The starting design was a 71-residue helical minibinder modelled against the arsenate reductase ArsC from Methanobacteriales.

Target sequence: MEKERVLFMCIHNAARSQMAEGLFRDLYGDIFDVYSAGSEPHTVDPLAIKCMEDIGIDISHHRSKSLKEFEGQEFDYVVTVCGNPYNACPFFVGGKKYFKQPFEDPSVFEGTEEEKFELFLKIRDELREWLEDLYYSYMIPNDESCNFSGELEGCCGPRDKEFSCR

Starting design: NELLKTERNFYKQMLSAYEEAKRYAEGRDRMERIFADFMAKNDPAMQAIITKIYDRFMTRLRRKFAAELAQ

Co-folded model of the target and the binder:
């Protein structure tokens, strides 16, 4: 059975999208193939690795990747988690459905090491909650989903700003 | 799959009630009523799933209040 593909992205692919990749793969990796990338890749933040290890999720082997590595590929879901609404976030051509939820960038927080780590923990937990909401709201296959015209009314229509079957 | 449909329905009802509970006591009452109703109608395997989801929403609610008190 072919898994649907999910791409998480932010600017640097160092913290937020890496944690999102790890969380979503832990939660739903049996259903989805999960990826992450950024427009300006850096290195995976050691605090992201540490805070994910705190809940038993190993992302120490993750690599920060450029969106260019995925150019020409198609994804069923493209999910942008970068910045606040005032930061420019990249757009990836090749998604069937697009979601955006800005999260604060914990890697640029200036404070004590303890305060910074606490922000990583907070963002991790907020990401997990939001990812579960996203999954149950938009990513569970509808048993009544349309594979042919005329099976169910509205199954091939767009939802709000998100498009589904054509 | 009927089990996945039940799980989804519970989650979505809890999410709706949780959003209300962040602002109104009636939302918490709804969360409790939804939980009790689903527990009464479902077998032990589904009850375990429902309990895990309920506990996650209660944790979200407690964390929300803790953050507001810290301001």
């Amino acid at each position: 059975m072919e898994k649907e593909r999910v791409l998480f992205m932010c600017i640097h692919n160092a913290a937020r999208s890496q944690m999102a990749e790890g969380l979503f793969r832990d939660l739903y990796g049996d259903i989805f193939d999960v990826y992450s990338a950024g427009s300006e890749p850096h290195t995976v933040d050691p605090l992201a690795i540490k805070c994910m290890e705190d809940i038993g999720i190993d992302i120490s082997h993750h690599r920060s990747k450029s969106l260019k590595e995925f150019e020409g590929q198609e994804f069923d879901y493209v999910v942008t988690v970068c910045g606040n609404p005032y930061n420019a976030c990249p757009f990836f051509v090749g998604g069937k459905k697009y979601f955006k939820q800005p999260f604060e960038d914990p890697s640029v927080f200036e404070g004590t090491e303890e305060e910074k780590f606490e922000l990583f923990l907070k963002i991790r937990d907020e990401l997990r909650e939001w990812l579960e909401d996203l999954y149950y709201s938009y990513m569970i296959p509808n048993d009544e989903s349309c594979n042919f015209s005329g099976e169910l009314e509205g199954c091939c229509g767009p939802r709000d700003k998100e498009f589904s079957c054509r | 799959n009927e089990l996945l449909k039940t799980e989804r329905n519970f989650y979505k009802q809890m999410l709706s009630a949780y959003e209300e509970a962040k602002r109104y006591a009636e939302g918490r009452d709804r969360m409790e009523r939804i939980f009790a109703d689903f527990m009464a109608k479902n077998d032990p395997a589904m009850q375990a799933i429902i309990t895990k989801i309920y506990d996650r929403f209660m944790t979200r609610l407690r964390r929300k209040f803790a953050a507001e008190l810290a301001q």

The binder laid helices 1 and 3 against an acidic target helix and the loop after it. From helix 1, L4 and R8 rested on target I140, E7 hydrogen-bonded to target Y136, and L15 leaned on target D133. Binder Y11 lay against target E132, D133 and Y136 and hydrogen-bonded to the side chain and backbone of D133. From helix 3, R56, R60 and R63 formed salt bridges with target E132, D133 and E129, respectively, while R56 also sat near the like charge of target R128.

Each mutant carried one replacement in the binder and was compared with the reference, the best design up to that point. All structures and effects described here were computed, and none was confirmed by experiment.

## Mutant 1: Y11R

Y11R was predicted to impair binding severely, and the starting design remained the reference. Arginine might seem a natural partner for target E132 and D133, but it cannot reproduce the broad ring and hydroxyl that tyrosine presented there. The mutant could not be placed reliably on the target, which suggests that complementary charge was no substitute for the tyrosine's fit.

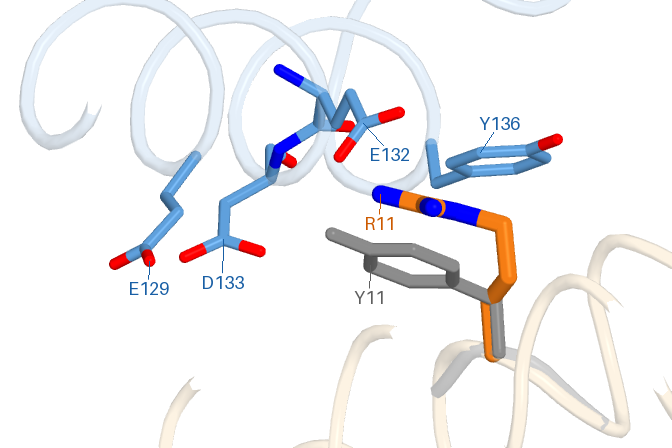
Y11R is laid onto the earlier design's pose, with the old side chain in gray, the new one in orange and target E129, E132, D133 and Y136 in blue. In every panel, a dashed line is a polar contact in that particular model; the discussion ignores those that don't recur across predictions.

## Mutant 2: K5M

K5M gave a predicted gain and became the reference. The lysine on helix 1 had made no steady contact, whereas methionine just grazed D143 and S145 of the target. Binder R8 also gained a hydrogen bond to the backbone of target S137. With so light a direct contact, the benefit may have come partly from the way the neighboring stretch of helix settled.

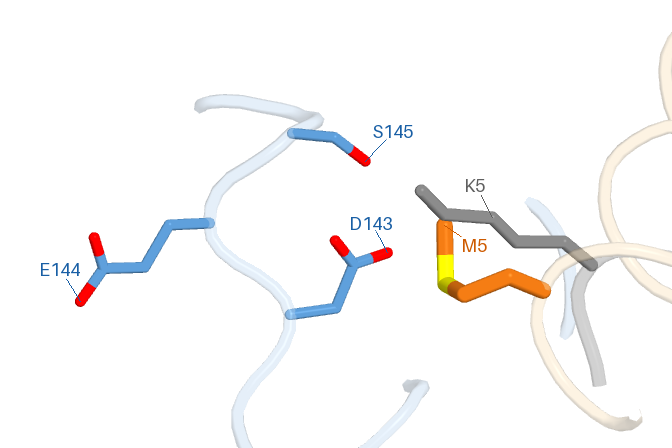
K5M is shown with target D143, E144 and S145.

## Mutant 3: K52S

K52S made a far better predicted binder and was carried forward with K5M. Neither lysine nor serine at this helix 3 position held a steady contact with the target. Two turns along the helix, however, binder R60 added a salt bridge to target E129. An indirect effect on how helix 3 met the acidic surface is plausible, although the contacts do not show how it arose.

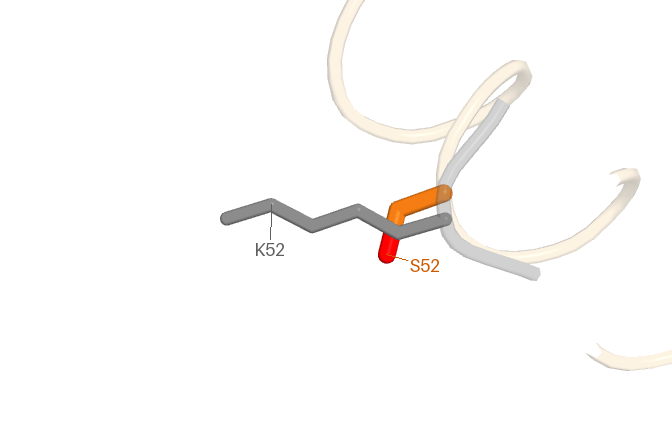
K52S is shown with no target residue close enough to be drawn.

## Mutant 4: L15Q

L15Q brought a large predicted loss, so leucine stayed. On helix 1, it had pressed against target D133, and glutamine exchanged that packing for a hydrogen bond to the same residue. Meanwhile, binder R60 lost its salt bridge to target E129 and formed one with E132. A new hydrogen bond has to repay the cost of taking polar groups out of water, and this one may not have made up for the lost packing and rearranged charges.

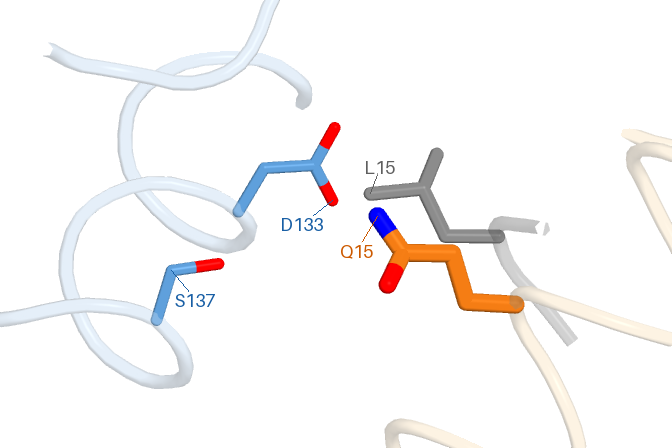
L15Q is shown with target D133 and S137.

## Mutant 5: L3E

L3E left predicted binding about the same and was not kept. Neither side chain engaged the target from this position near the start of helix 1. That probably explains why an added negative charge was tolerated despite the acidic binding site.

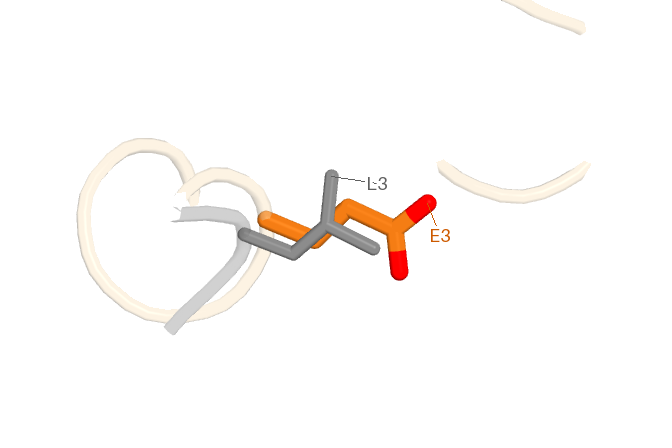
L3E appears without target residues, as none lies near enough to be drawn.

## Mutant 6: Y11T

With Y11T, the design became a far poorer predicted binder, and the reference was unchanged. Threonine retains a hydroxyl, but on a short, branched side chain that is also less suited to a helix. It probably could neither span target E132, D133 and Y136 nor reach the tyrosine's hydrogen-bonding partners. No dependable bound arrangement emerged.

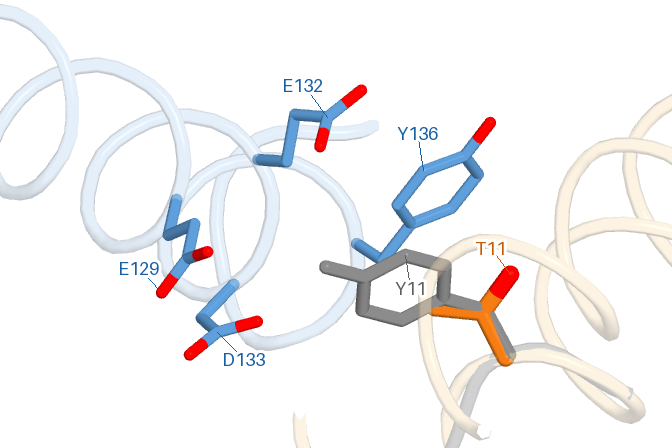
Y11T is laid onto the earlier design's pose beside target E129, E132, D133 and Y136.

## Mutant 7: K12L

K12L was predicted to improve binding and joined K5M and K52S in the reference. Lysine had only brushed target Y136, S137 and S149, while leucine settled against Y136 and S137. A compact nonpolar side chain suits the surface of an aromatic ring, so the gain likely came from extending the packing of helix 1 next to binder Y11.

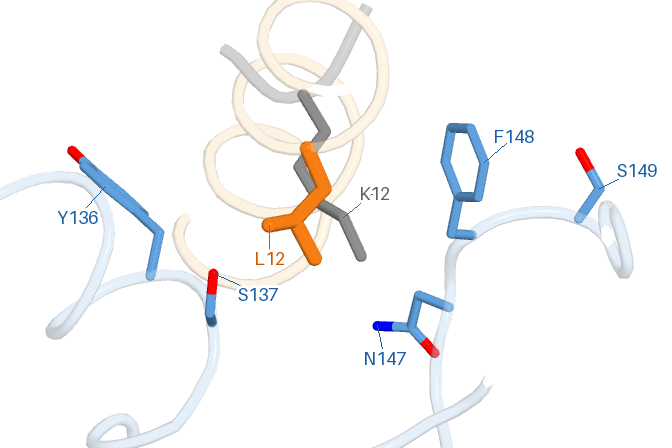
K12L is shown with target Y136, S137, N147, F148 and S149.

## Mutant 8: R8Y

A large predicted loss followed R8Y, which was set aside. In the reference, this helix 1 arginine lay along target Y136 and I140 and hydrogen-bonded to the backbone of Y136 and S137. Tyrosine kept no steady contact, and the binder adopted a different pose. Arginine combines a flexible stem for packing with a tip that can donate hydrogen bonds to backbone carbonyls, a combination that the rigid ring apparently could not supply.

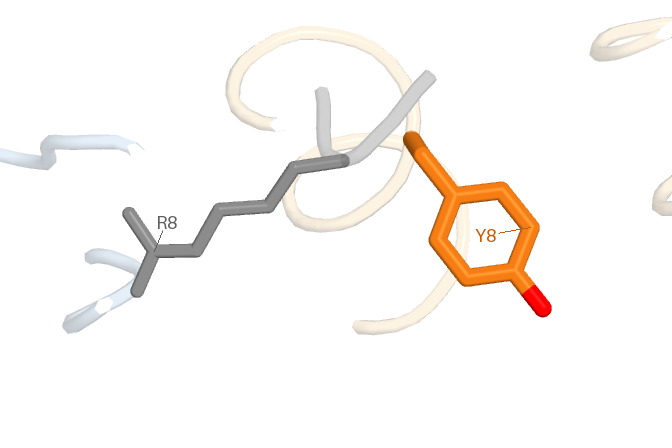
R8Y is shown with the old binder laid onto the new pose and no target residue close enough to be drawn.

## Mutant 9: E7I

E7I made little difference to predicted binding, so glutamate was retained. Isoleucine gave up the hydrogen bond from helix 1 to target Y136 but still rested against that residue, and the binder shifted on the target. Either the hydrogen bond contributed little, or nonpolar contact in the adjusted pose compensated for it.

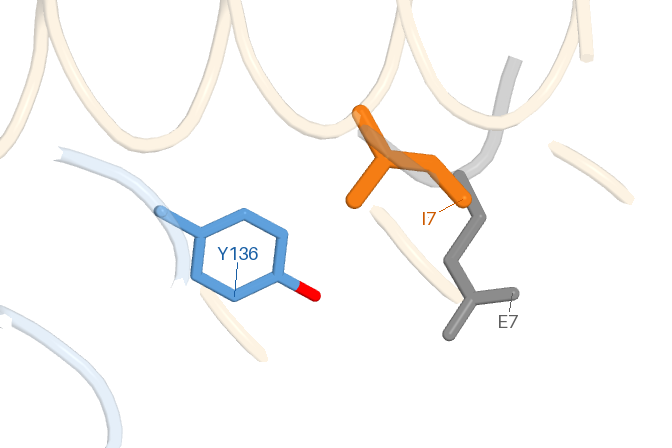
E7I is shown beside target Y136.

## Mutant 10: N9S

N9S was essentially neutral for predicted binding and was not carried forward. Although it adjoined binder R8 on helix 1, position 9 made no lasting target contact as either asparagine or serine. Successive residues point about 100 degrees apart around a helix, so immediate neighbors can have very different roles.

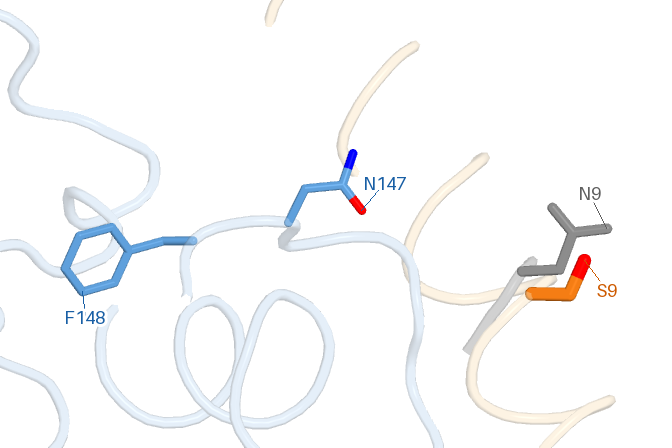
N9S is shown with target N147 and F148.

## Mutant 11: R60G

R60G was predicted to impair binding greatly, and arginine stayed. Glycine removed this position's salt bridges to target E129 and D133, along with its packing against E129. The pose shifted, and binder R56 picked up a salt bridge to D133, packing against E129 and a hydrogen bond to the E129 backbone. Binder L12 lost its contact with target S137. The neighboring arginine's new contacts evidently fell short, and glycine may also have loosened helix 3.

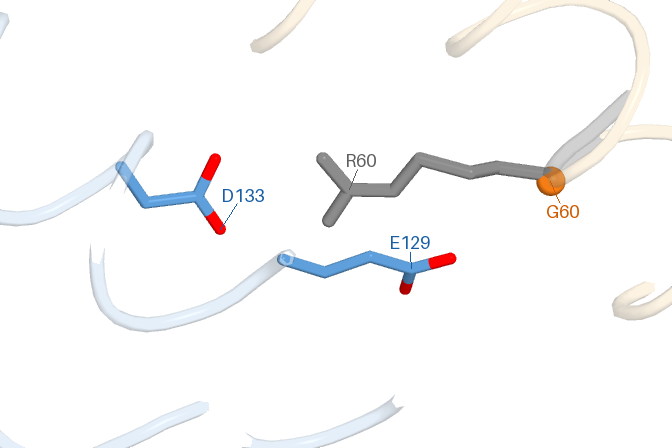
R60G is shown with target E129 and D133.

## Mutant 12: R60M

R60M yielded a much poorer predicted binder, leaving the reference in place. Methionine is long and favors helices, but it has no charge to pair with target E129 and D133, and the mutant's position on the target was uncertain. Taken with R60G, this suggests that length and helix stability were insufficient without arginine's charged tip.

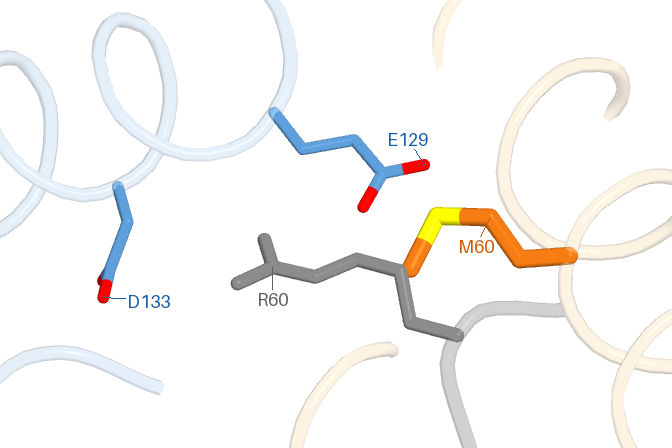
R60M is shown beside target E129 and D133.

## Mutant 13: S16A

Predicted binding was about level after S16A, and serine was kept. Neither residue made a persistent contact from this part of helix 1. Alanine generally favors a helix more than serine does, but any such benefit did not show at the modelled interface.

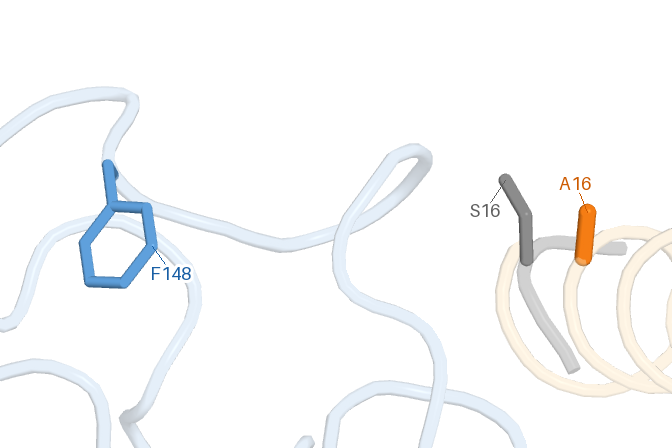
S16A is shown with target F148.

## Mutant 14: L4M

L4M produced no clear predicted gain or loss, so the reference stood. Methionine lay against I140 in the target loop just as leucine had. This spot near the start of helix 1 seemed to accept either nonpolar shape.

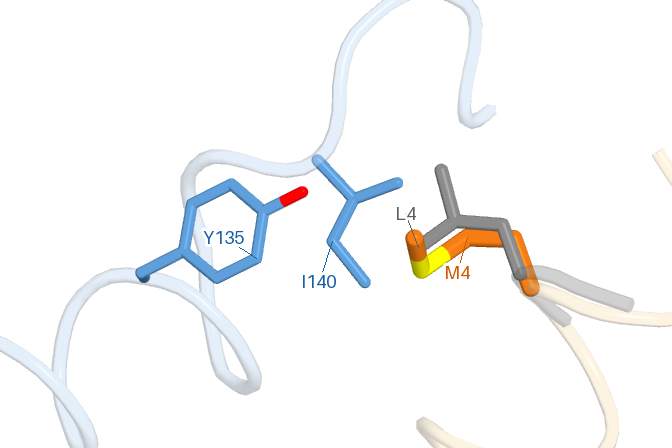
L4M is shown with target Y135 and I140.

## Mutant 15: R63K

R63K was a comparable predicted binder and was not adopted. Lysine preserved the salt bridge from helix 3 to target E129. A positive charge on a long side chain appeared sufficient here, with no evident need for arginine's wider hydrogen-bonding group.

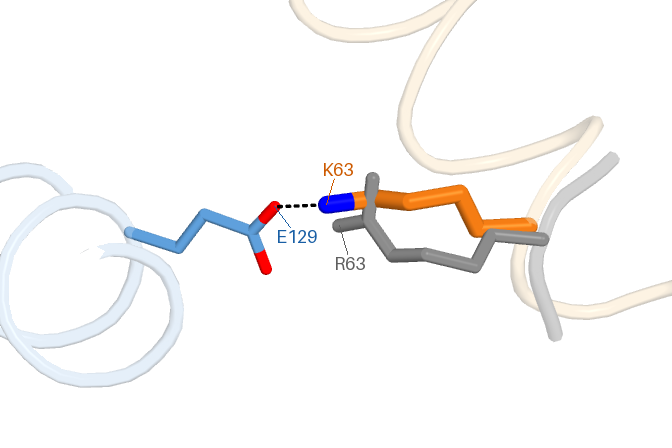
R63K is shown beside target E129.

## Mutant 16: Y11S

Y11S caused a large predicted loss, and tyrosine remained. Serine is probably too small to cover target E132, D133 and Y136 or to put its hydroxyl where tyrosine's had been, and no trustworthy pose was obtained. Arginine and threonine had fared similarly, so neither a long charged chain nor a short hydroxyl-bearing one seemed able to stand in for the ring and hydroxyl together.

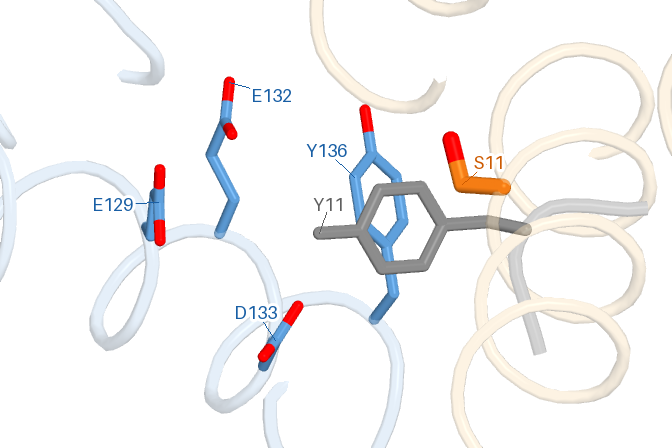
Y11S is laid onto the earlier design's pose with target E129, E132, D133 and Y136.

## The final design and the target's preferences

The best design overall was K5M/K12L/K52S, a far better predicted binder than the starting design, with a confidently modelled interface.

Final design: NELLMTERNFYLQMLSAYEEAKRYAEGRDRMERIFADFMAKNDPAMQAIITSIYDRFMTRLRRKFAAELAQ

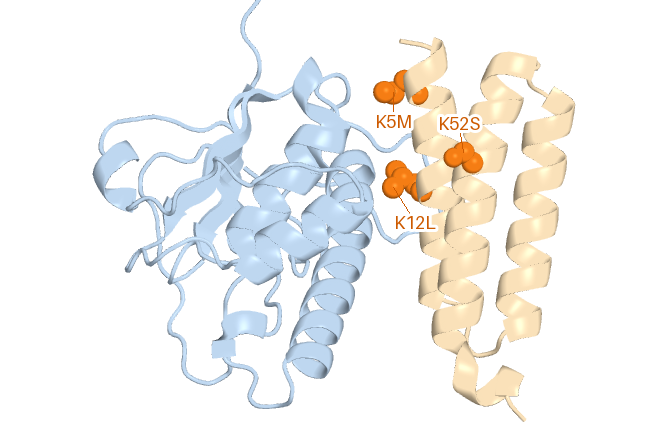
The whole final complex is shown with the target in pale blue, the binder in pale orange and the side chains of K5M/K12L/K52S as orange spheres.

On binder helix 1, the predictions favored tyrosine at position 11, lying across target E132, D133 and Y136, and arginine at position 8, reaching the target backbone at Y136 and S137. Around these they favored nonpolar packing: leucine at 12 against target Y136 and S137, leucine at 15 against target D133, and either leucine or methionine at 4 against target I140. Methionine at 5 and serine at 52 were each preferred to lysine, although with little or no direct contact the reasons remained unclear.

On binder helix 3, the predictions favored positive charges facing target E129, E132 and D133. Position 60 called for arginine among the residues tried, while position 63 accepted lysine as well. Binder R56 paired with target E132 but was never varied. Back on helix 1, positions 3, 7, 9 and 16 each tolerated the one replacement tried.

The predictions argued against removing the aromatic ring at binder position 11 or the charge at 60, and against placing tyrosine at 8 or glutamine at 15. Even on this acidic surface, they favored keeping close packing at positions 11 and 15 over trading it for an extra positive charge or a new hydrogen bond.